Client: The target is a transcription antitermination regulator from Williamsia, possibly just one domain of it.

Target sequence: MGADNDSDFYARIAHLMGTPQQRHFDHSDEALADVVHSAVRHIPGVDYAGITVVSRRGHDVTTPAATHDHPRTLDALQQQHRQGPCFDAALEHQTFFVDDLTVDSRWPLFRRDALARTPVQAISSYQLFTTRDRVGALNLYADRRGALDQPARDLGFIFASHAAIVWTGLHRSEQFNNHLAGREVIGQATGMIMQREGFDAILATAYLRLIADNRNITLVDAAHTVLDGQYGRNR

Starting minibinder: MSEEFRRELEEEKEEYEREFREDFKEYERLFDEFERRLRETYGEDSEKYRRIMRILREIRGESSEFFDRFMEEFREKVKEILR

Here is the predicted structure of the unmutated complex.
């Protein structure tokens, strides 16, 4: 397989992994931790792994999963300098391979501080997802330059695909839970209005919508107001 | 709990299940592409191919187990709410 074919293949894979639904991903979980630990366990030459999430507007960096403090330190340095392979992989829809951090000139401030504060000398960063507000990457780290060779890169894509499955599942569960929690709160508030005012369900729902409209708040927020006992306070 | 709320929740549950299953099918296609790529890159007779394929099969299994567990836990959560 030629170098041009390899580059095109990995670009297609990174693009597919980076085109998820435009939704917020803001969570950490044992499942994500299991993925990054499994990557370190299975990929020869990998010493640490982590998942990085970058906000598009503020370029805030978070680390929902990591096998060690070194990935967290490196994420913090990338946030501080607004540069780095994990930072750029997330924002630029690319995979970045750093075979030898001691000579790579792409991120000079990150490199200086990374080499001073961690033993890491090689980095591979894979884009996991992109949304309107956030982008995510899987990062593999090694203490020895050149340790992240072609087999490690191929395995990295396999683990990035697995991480993306886990992330997507957790995101869909979070979306459903948030939607369900909103509906449950609305139903509880509607039920309380029905009991207290003697309204049927249709009228109670309309009343709750009226509260939301009059206060210029969401229906869920109005429902929380009712459940917190603030309902009817200014009667 | 109203019958309308119950019916809507069942519909939303089925939609979320369908969407995640479709996502998982796309990742299964990516795993198939990785297997084809590994064959082309290393050759089926090489020790590197066999070693990487063993790991790939294990990771595919872990992805499938996560999907199955997630779907089961999701169904149980909805069932508890509808109880």
């Amino acid at each position: 397989m030629g170098a041009d074919n390899d580059s095109d293949f990995y670009a297609r894979i990174a693009h597919l992994m980076g085109t998820p639904q435009q939704r917020h991903f803001d969570h950490s979980d044992e499942a994500l931790a299991d993925v990054v630990h499994s990557a370190v366990r299975h990929i020869p030459g990998v010493d640490y792994a982590g998942i990085t999430v970058v906000s598009r507007r503020g370029h805030d960096v978070t680390t929902p999963a990591a096998t060690h403090d070194h990935p967290r330190t490196l994420d913090a340095l990338q946030q501080q300098h607004r540069q780095g392979p994990c930072f750029d992989a997330a924002l630029e829809h690319q995979t970045f391979f750093v075979d030898d951090l001691t000579v790579d000139s792409r991120w000079p401030l990150f490199r200086r501080d990374a080499l001073a504060r961690t033993p890491v000398q090689a980095i591979s960063s894979y884009q996991l997802f992109t949304t309107r507000d956030r982008v995510g990457a899987l990062n593999l780290y090694a203490d020895r330059r050149g340790a992240l060779d072609q087999p490690a890169r191929d395995l990295g894509f396999i683990f990035a695909s697995h991480a993306a499955i886990v992330w997507t599942g957790l995101h869909r569960s979070e979306q459903f839970n948030n939607h369900l929690a909103g509906r449950e709160v609305i139903g509880q508030a509607t039920g309380m209005i029905m009991q207290r005012e003697g309204f049927d369900a249709i009228l109670a729902t309309a009343y709750l919508r009226l509260i939301a409209d009059n206060r210029n708040i969401t229906l869920v927020d109005a429902a929380h107001t009712v459940l917190d006992g603030q309902y009817g306070r200014n009667r | 709990m109203s019958e309308e709320f119950r019916r809507e929740l069942e519909e939303e549950k089925e939609e979320y299940e369908r969407e995640f299953r479709e996502d998982f099918k796309e990742y299964e296609r990516l795993f198939d592409e990785f297997e084809r790529r590994l064959r082309e890159t290393y050759g089926e007779d090489s020790e590197k191919y066999r070693r990487i394929m063993r790991i790939l099969r294990e990771i595919r299994g872990e992805s499938s187990e996560f999907f199955d567990r997630f779907m089961e836990e999701f169904r149980e959560k909805v069932k508890e709410i509808l109880r």

How does the binder sit?

Consultant: Its two helices lie along a mostly helical surface. Their hydrophobic side chains cover target Phe9, Ile158, Ile165 and Phe176, while salt bridges reach target Asp6, Arg12, Arg172 and Arg183. The structures and binding outcomes here are all predictions, with no experimental affinity data behind them.

Client: With that design as the baseline, trial 1 makes p.Glu8Lys and p.Arg37Phe in the binder's first helix. Glu8 pairs with target Arg183; Arg37 pairs with target Asp6 and leans on Phe9. Is the change neutral for binding?

Consultant: No, it is predicted to be highly detrimental, and no reliable pose emerges. Removing two salt bridges and putting lysine near an arginine may explain it.

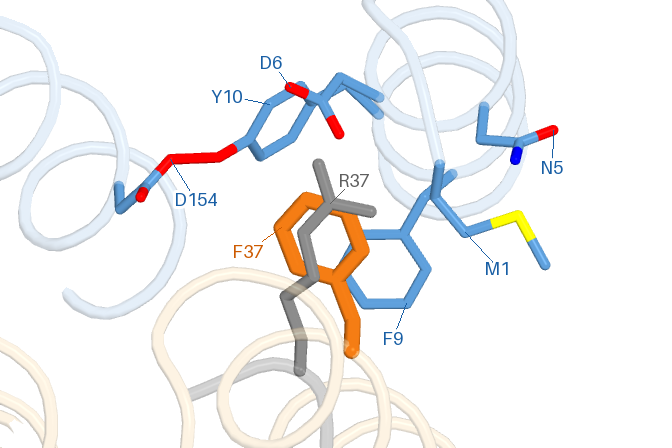
The p.Arg37Phe edit near target Asp6, Phe9 and Asp154, with the old side chain gray, the new one orange and target residues blue. Each close-up shows one of several predicted models, with close polar atoms joined by dashes; the discussion ignores those that don't recur across predictions.

Client: Trial 2 combines p.Glu26Trp and p.Ile59Leu. Glu26 grazes target Leu16; Ile59, in the second helix, sits against target Ile158, Phe159 and His162. Is binding gained or reduced?

Consultant: Reduced, in the prediction. Trp26 finds no lasting partner and Leu59 keeps the same neighbors, so the contacts leave the loss unexplained.

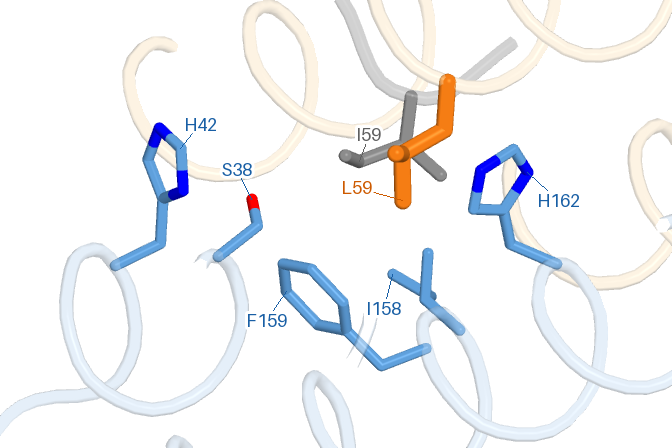
The p.Ile59Leu edit beside target Ile158, Phe159 and His162.

Client: Trial 3 brings p.Glu12Ile and p.Phe20Tyr. Glu12 hydrogen-bonds to target His179 and pairs with Arg183; Phe20 lies on target Thr168, Gly169 and Arg172. What is the net effect?

Consultant: A predicted net gain, so both edits enter the baseline. Ile12 trades polar links for packing against target Phe176 and His179. Tyr20 keeps the ring's contacts and adds a hydrogen bond to the backbone of target Ile165. Either could outweigh the contacts lost at binder Phe66 and Ile81.

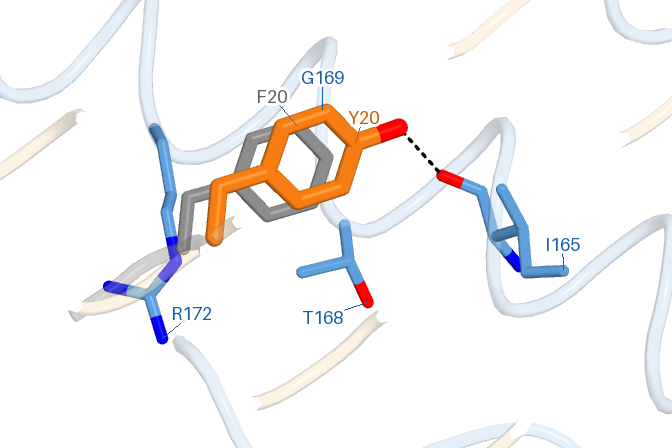
The p.Phe20Tyr edit among target Ile165, Thr168, Gly169 and Arg172.

Client: Trial 4 has p.Asp45Lys in the binder's connecting loop and p.Arg50Leu in its second helix. Neither original residue steadily touches the target. What happens to the strength of the complex?

Consultant: It is predicted to weaken sharply, with no dependable pose. Direct contacts can't account for that; perhaps these charges support the binder's own fold.

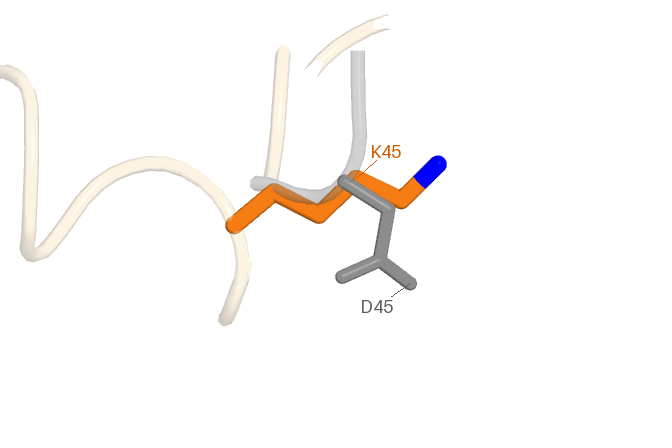
The p.Asp45Lys edit laid onto the earlier design's pose, with no target residue near enough to draw.

Client: Trial 5 pairs p.Glu19Tyr with p.Phe31Ile. Glu19 forms a salt bridge with target Arg172, and Phe31 rests on target Ser161 and Ile165. Is this neutral?

Consultant: No, predicted binding suffers badly and the binder's placement becomes uncertain. The lost charge pair could be responsible, as could the poorer fit of a short, branched isoleucine.

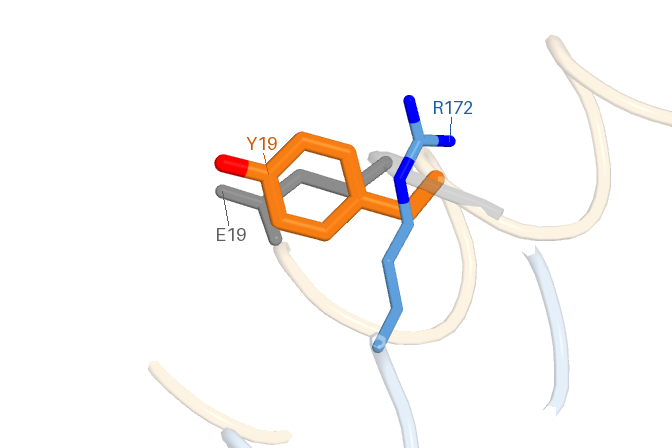
The p.Glu19Tyr edit next to target Arg172.

Client: In trial 6, p.Met1Leu alters the binder's tip, which has no regular target contact, and p.Phe24Ser replaces a ring touching target Ile165. Is binding gained or reduced?

Consultant: Greatly reduced, by prediction, with no trustworthy pose. Swapping a large hydrophobic ring for a small polar group is the likelier cause, though it isn't tested alone.

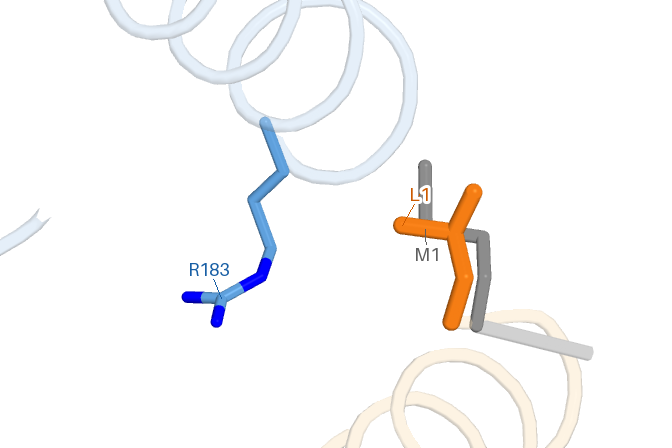
The p.Met1Leu edit with target Arg183.

Client: Trial 7 makes p.Glu17Thr and p.Phe31Met. Glu17 has no steady target partner, while Phe31 meets target Ser161 and Ile165. What is the net effect?

Consultant: A large predicted gain, and both edits join the baseline. Thr17 stays out of contact, while Met31 touches target Phe157 and Ser161. Binder Tyr20, Tyr27 and Leu30 pick up target Ile165, Leu16 and Phe9, respectively. A flexible, unbranched methionine may let the helix settle better than phenylalanine or isoleucine does, although Thr17 could contribute indirectly.

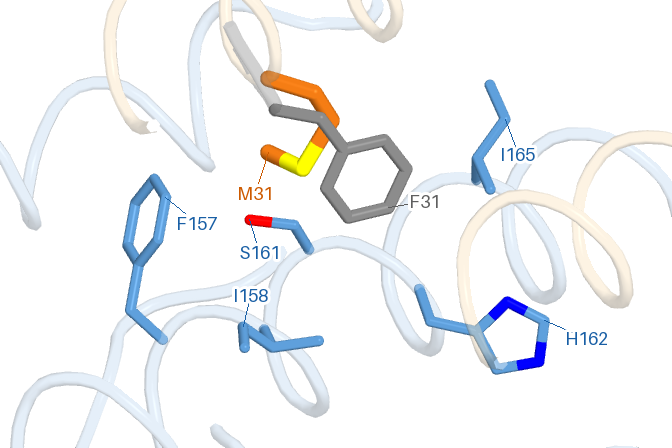
The p.Phe31Met edit near target Phe157, Ser161 and Ile165.

Client: Trial 8 tries p.Phe74Trp and p.Arg83Ser. Phe74 lies against target Ser173 and Phe176; Arg83, at the binder's end, makes no stable contact. What does that do to the complex's strength?

Consultant: Nothing notable is predicted, so the baseline stays. Trp74 adds contact with target Arg172 and a hydrogen bond to Ser173, while Ser83 remains free. The site apparently accepts a larger ring without rewarding it.

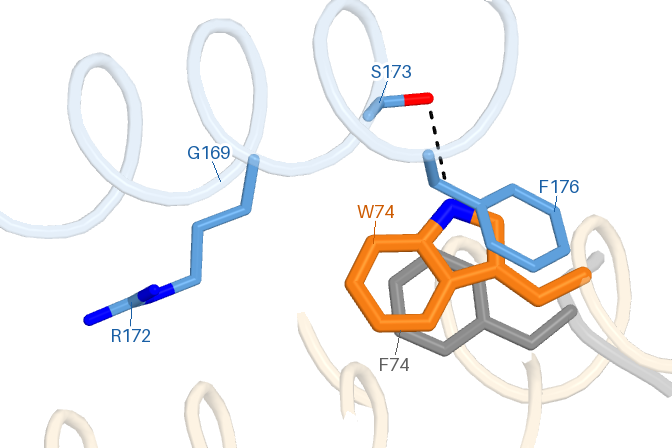
The p.Phe74Trp edit beside target Arg172, Ser173 and Phe176.

Client: Trial 9 combines p.Thr41Lys, late in the first helix, with p.Arg83Ser. Neither original side chain holds onto the target. Is it a neutral change?

Consultant: Yes, about neutral in the prediction. Lys41 forms salt bridges with target Asp6 and Asp154, but the cost of taking those charges out of water may cancel the benefit.

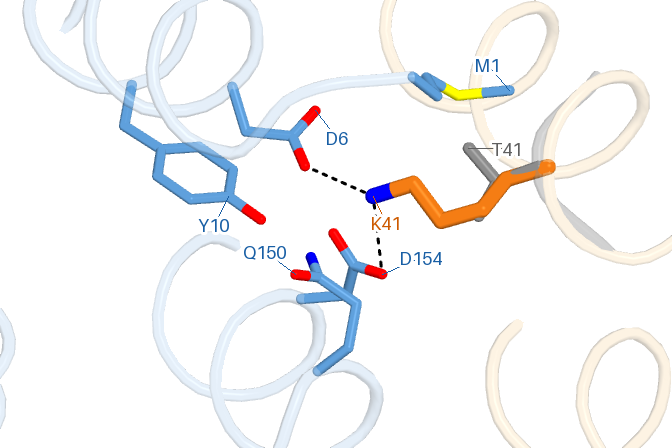
The p.Thr41Lys edit near target Asp6 and Asp154.

Client: Trial 10 joins p.Phe34Ile to p.Phe74Trp. Phe34 touches target Phe9, Asp154, Phe157 and Ile158; Phe74 touches target Ser173 and Phe176. Is binding gained or reduced?

Consultant: Neither; predicted binding is essentially unchanged. Ile34 keeps the three hydrophobic partners, which may be enough, though binder Met31 loses its contacts. Trp74 again reaches target Arg172 and hydrogen-bonds to Ser173.

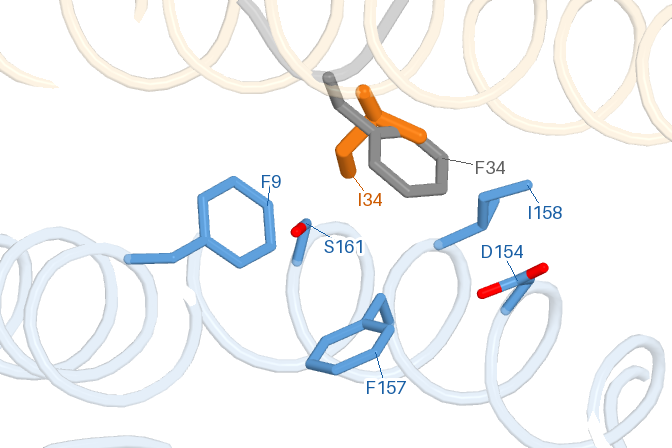
The p.Phe34Ile edit among target Phe9, Asp154, Phe157 and Ile158.

Client: Trial 11 puts p.Glu62Pro and p.Lys77Ile in the second helix. Glu62 brushes target His162; Lys77 hydrogen-bonds to target Ser173 and Asn177 and lies along Phe176. What is the net effect?

Consultant: A large predicted loss, leaving no credible pose. Proline tends to break helices, and isoleucine cannot make lysine's hydrogen bonds, so either might be at fault.

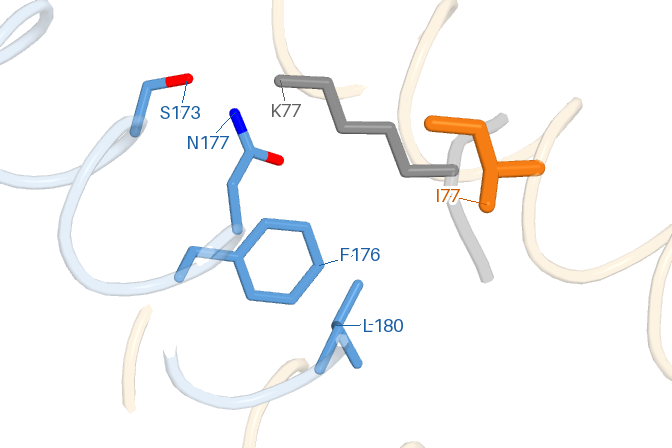
The p.Lys77Ile edit laid onto the earlier design's pose, near target Ser173, Phe176 and Asn177.

Client: Trial 12 has p.Arg37Lys and p.Ile55Val. Arg37 engages target Asp6 and Phe9; Ile55 nestles against target His42, Leu155 and Phe159. What happens to the complex's strength?

Consultant: Little, according to the prediction. Lys37 leaves target Phe9 but bridges Asp6 and Asp154, and Val55 keeps all its neighbors. Preserving charge at one site and hydrophobicity at the other seems sufficient.

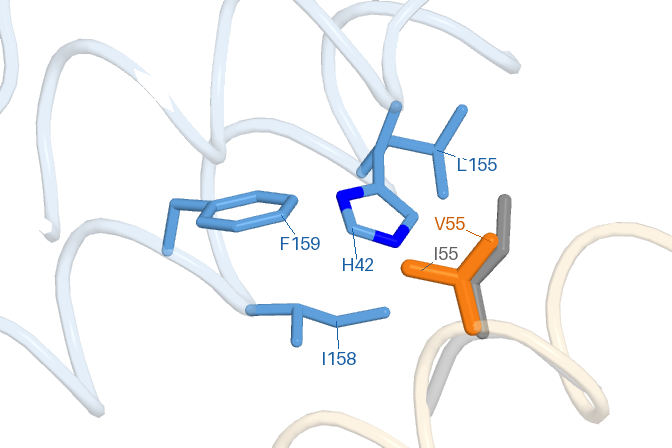
The p.Ile55Val edit beside target His42, Leu155 and Phe159.

Client: Trial 13 makes p.Tyr27Trp and p.Phe66Val. Tyr27 contacts target Leu16, Ser161 and Ile165; Phe66 contacts target Ala31, Val166 and Leu170. Is that neutral?

Consultant: Yes, it is predicted to be roughly neutral. Trp27 keeps its partners and adds a hydrogen bond to the backbone of target Ser161, while Val66 retains only target Val166. A gain may offset a loss, or both may be minor.

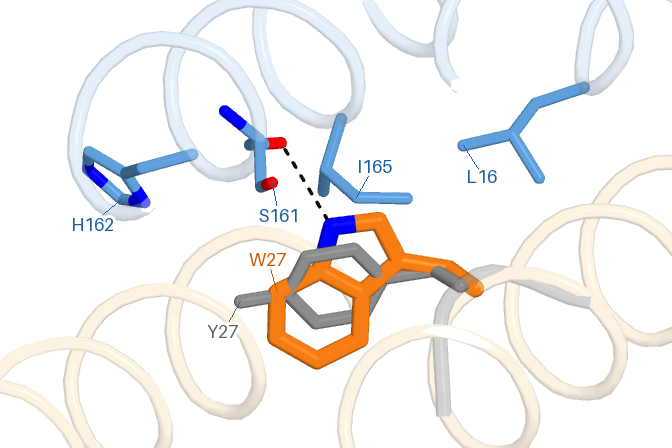
The p.Tyr27Trp edit near target Leu16, Ser161 and Ile165.

Client: Trial 14 pairs p.Tyr20Ser with p.Arg51Trp. Tyr20 hydrogen-bonds to the backbone of target Ile165 and covers Thr168, Gly169 and Arg172; Arg51 skims target Pro44. Is binding gained or reduced?

Consultant: Neither, as modelled. Ser20 only just reaches target Arg172, while Trp51 settles against target Pro44 and Leu155. That new packing may compensate, or the tyrosine may matter less than its contacts suggest.

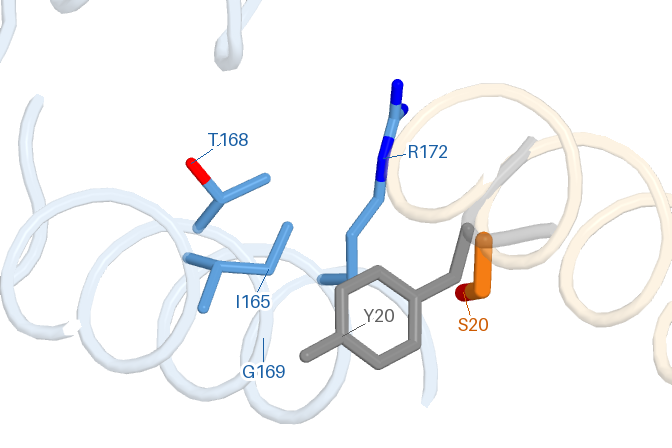
The p.Tyr20Ser edit with target Ile165, Thr168, Gly169 and Arg172.

Client: Trial 15 uses p.Tyr20Thr and p.Arg37Asn, changing that same tyrosine and the arginine that meets target Asp6 and Phe9. What is the net effect?

Consultant: A predicted net loss. The pose shifts, Thr20 hardly reaches target Arg172, and Asn37 loses hold of the target. Since Ser20 and Lys37 both appear in neutral variants, the missing positive charge is a reasonable suspect, though the lost ring may count too.

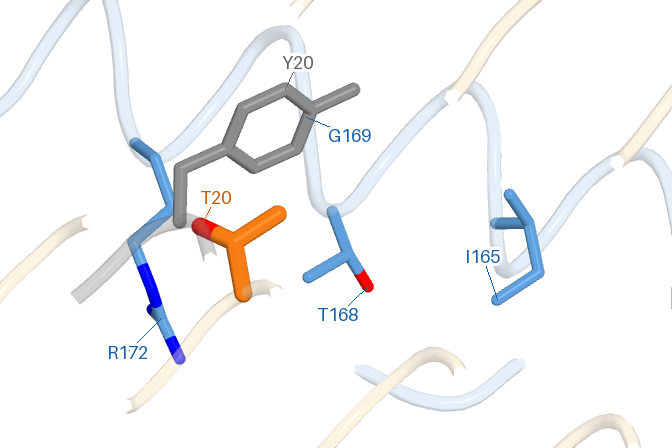
The p.Tyr20Thr edit with target Ile165, Thr168, Gly169 and Arg172.

Client: Trial 16 combines p.Ile55Val and p.Glu58Tyr. Ile55 touches target His42, Leu155 and Phe159, and Glu58 lightly meets that histidine. What does it do to the complex's strength?

Consultant: Nothing notable is expected. Val55 lets go of target His42 while Tyr58 leans against it, plausibly an even exchange.

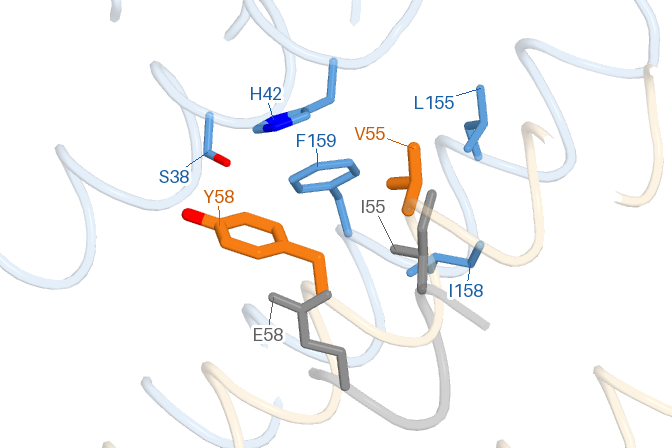
The p.Ile55Val and p.Glu58Tyr edits near target His42, Leu155 and Phe159.

Client: Trial 17 brings p.Glu33Arg and p.Ile81Ala. Glu33 pairs with target Arg12 and touches Phe9; Ile81 rests on target Leu180. Is the change neutral?

Consultant: Yes, predicted binding holds about level. Arg33 has no steady partner and Ala81 makes only glancing contact, suggesting that the original interactions contribute little.

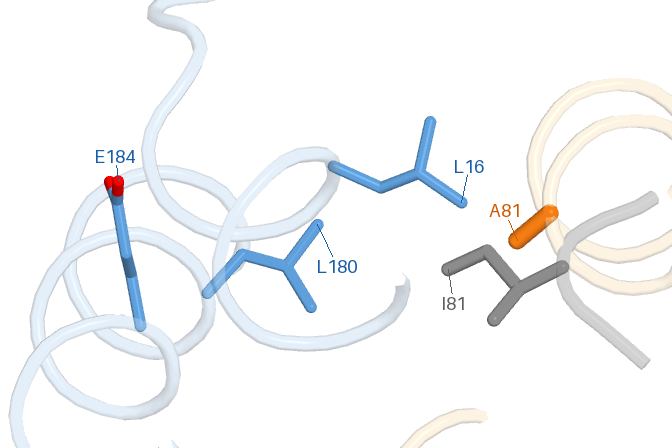
The p.Ile81Ala edit with target Leu16, Leu180 and Glu184.

Client: Trial 18 has p.Tyr27Phe and p.Ile59Val. Tyr27 sits against target Leu16, Ser161 and Ile165, and Ile59 against target Ile158, Phe159 and His162. Is binding gained or reduced?

Consultant: Neither; the prediction is about the same. Both replacements keep those partners, so the tyrosine's hydroxyl and the isoleucine's extra carbon look dispensable.

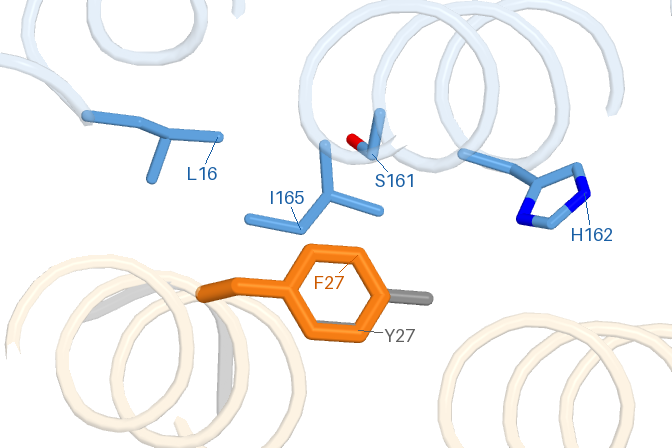
The p.Tyr27Phe edit near target Leu16, Ser161 and Ile165.

Client: Which design comes out best overall?

Consultant: The baseline from trial 7, carrying p.Glu12Ile, p.Glu17Thr, p.Phe20Tyr and p.Phe31Met. It is predicted to bind far better than the starting design, with a confidently modelled interface.

Final sequence: MSEEFRRELEEIKEEYTREYREDFKEYERLMDEFERRLRETYGEDSEKYRRIMRILREIRGESSEFFDRFMEEFREKVKEILR

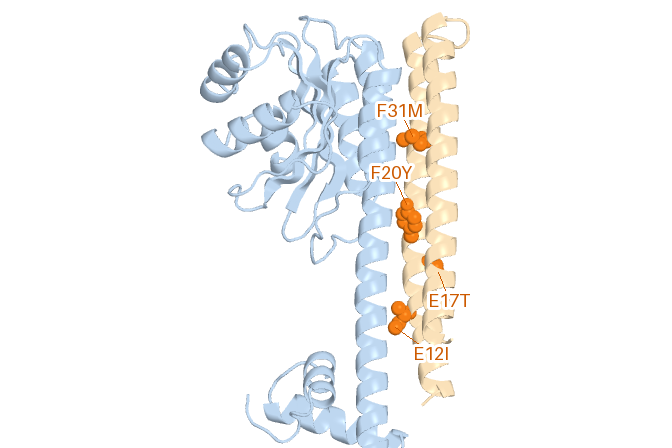
The whole final complex, with the target pale blue, the binder pale orange and the side chains that differ from the start as orange spheres.

Client: So what does this target want from a binder?

Consultant: The predictions favor broad hydrophobic coverage of its helical surface, bordered by complementary charges. On the binder's first helix, that means Ile12 against target Phe176, rings at 24 and 27 against target Ile165, flexible Met31 by target Phe157, and a hydrophobic residue at 34. Tyr20 fits over target Gly169, though it is not indispensable. On the second helix, isoleucine or valine suits 55 and 59, around target Phe159, and an aromatic suits 74.

They also favor keeping a positive charge at binder position 37 for target Asp6, Glu8 and Glu19 for target Arg183 and Arg172, and Lys77 for target Ser173 and Asn177. They argue against serine at 24, isoleucine at 31, proline within a helix, and assuming that Asp45 and Arg50 are free to change. Extra contacts alone often bring no predicted gain, and because the edits come in pairs, each single-position preference remains an inference.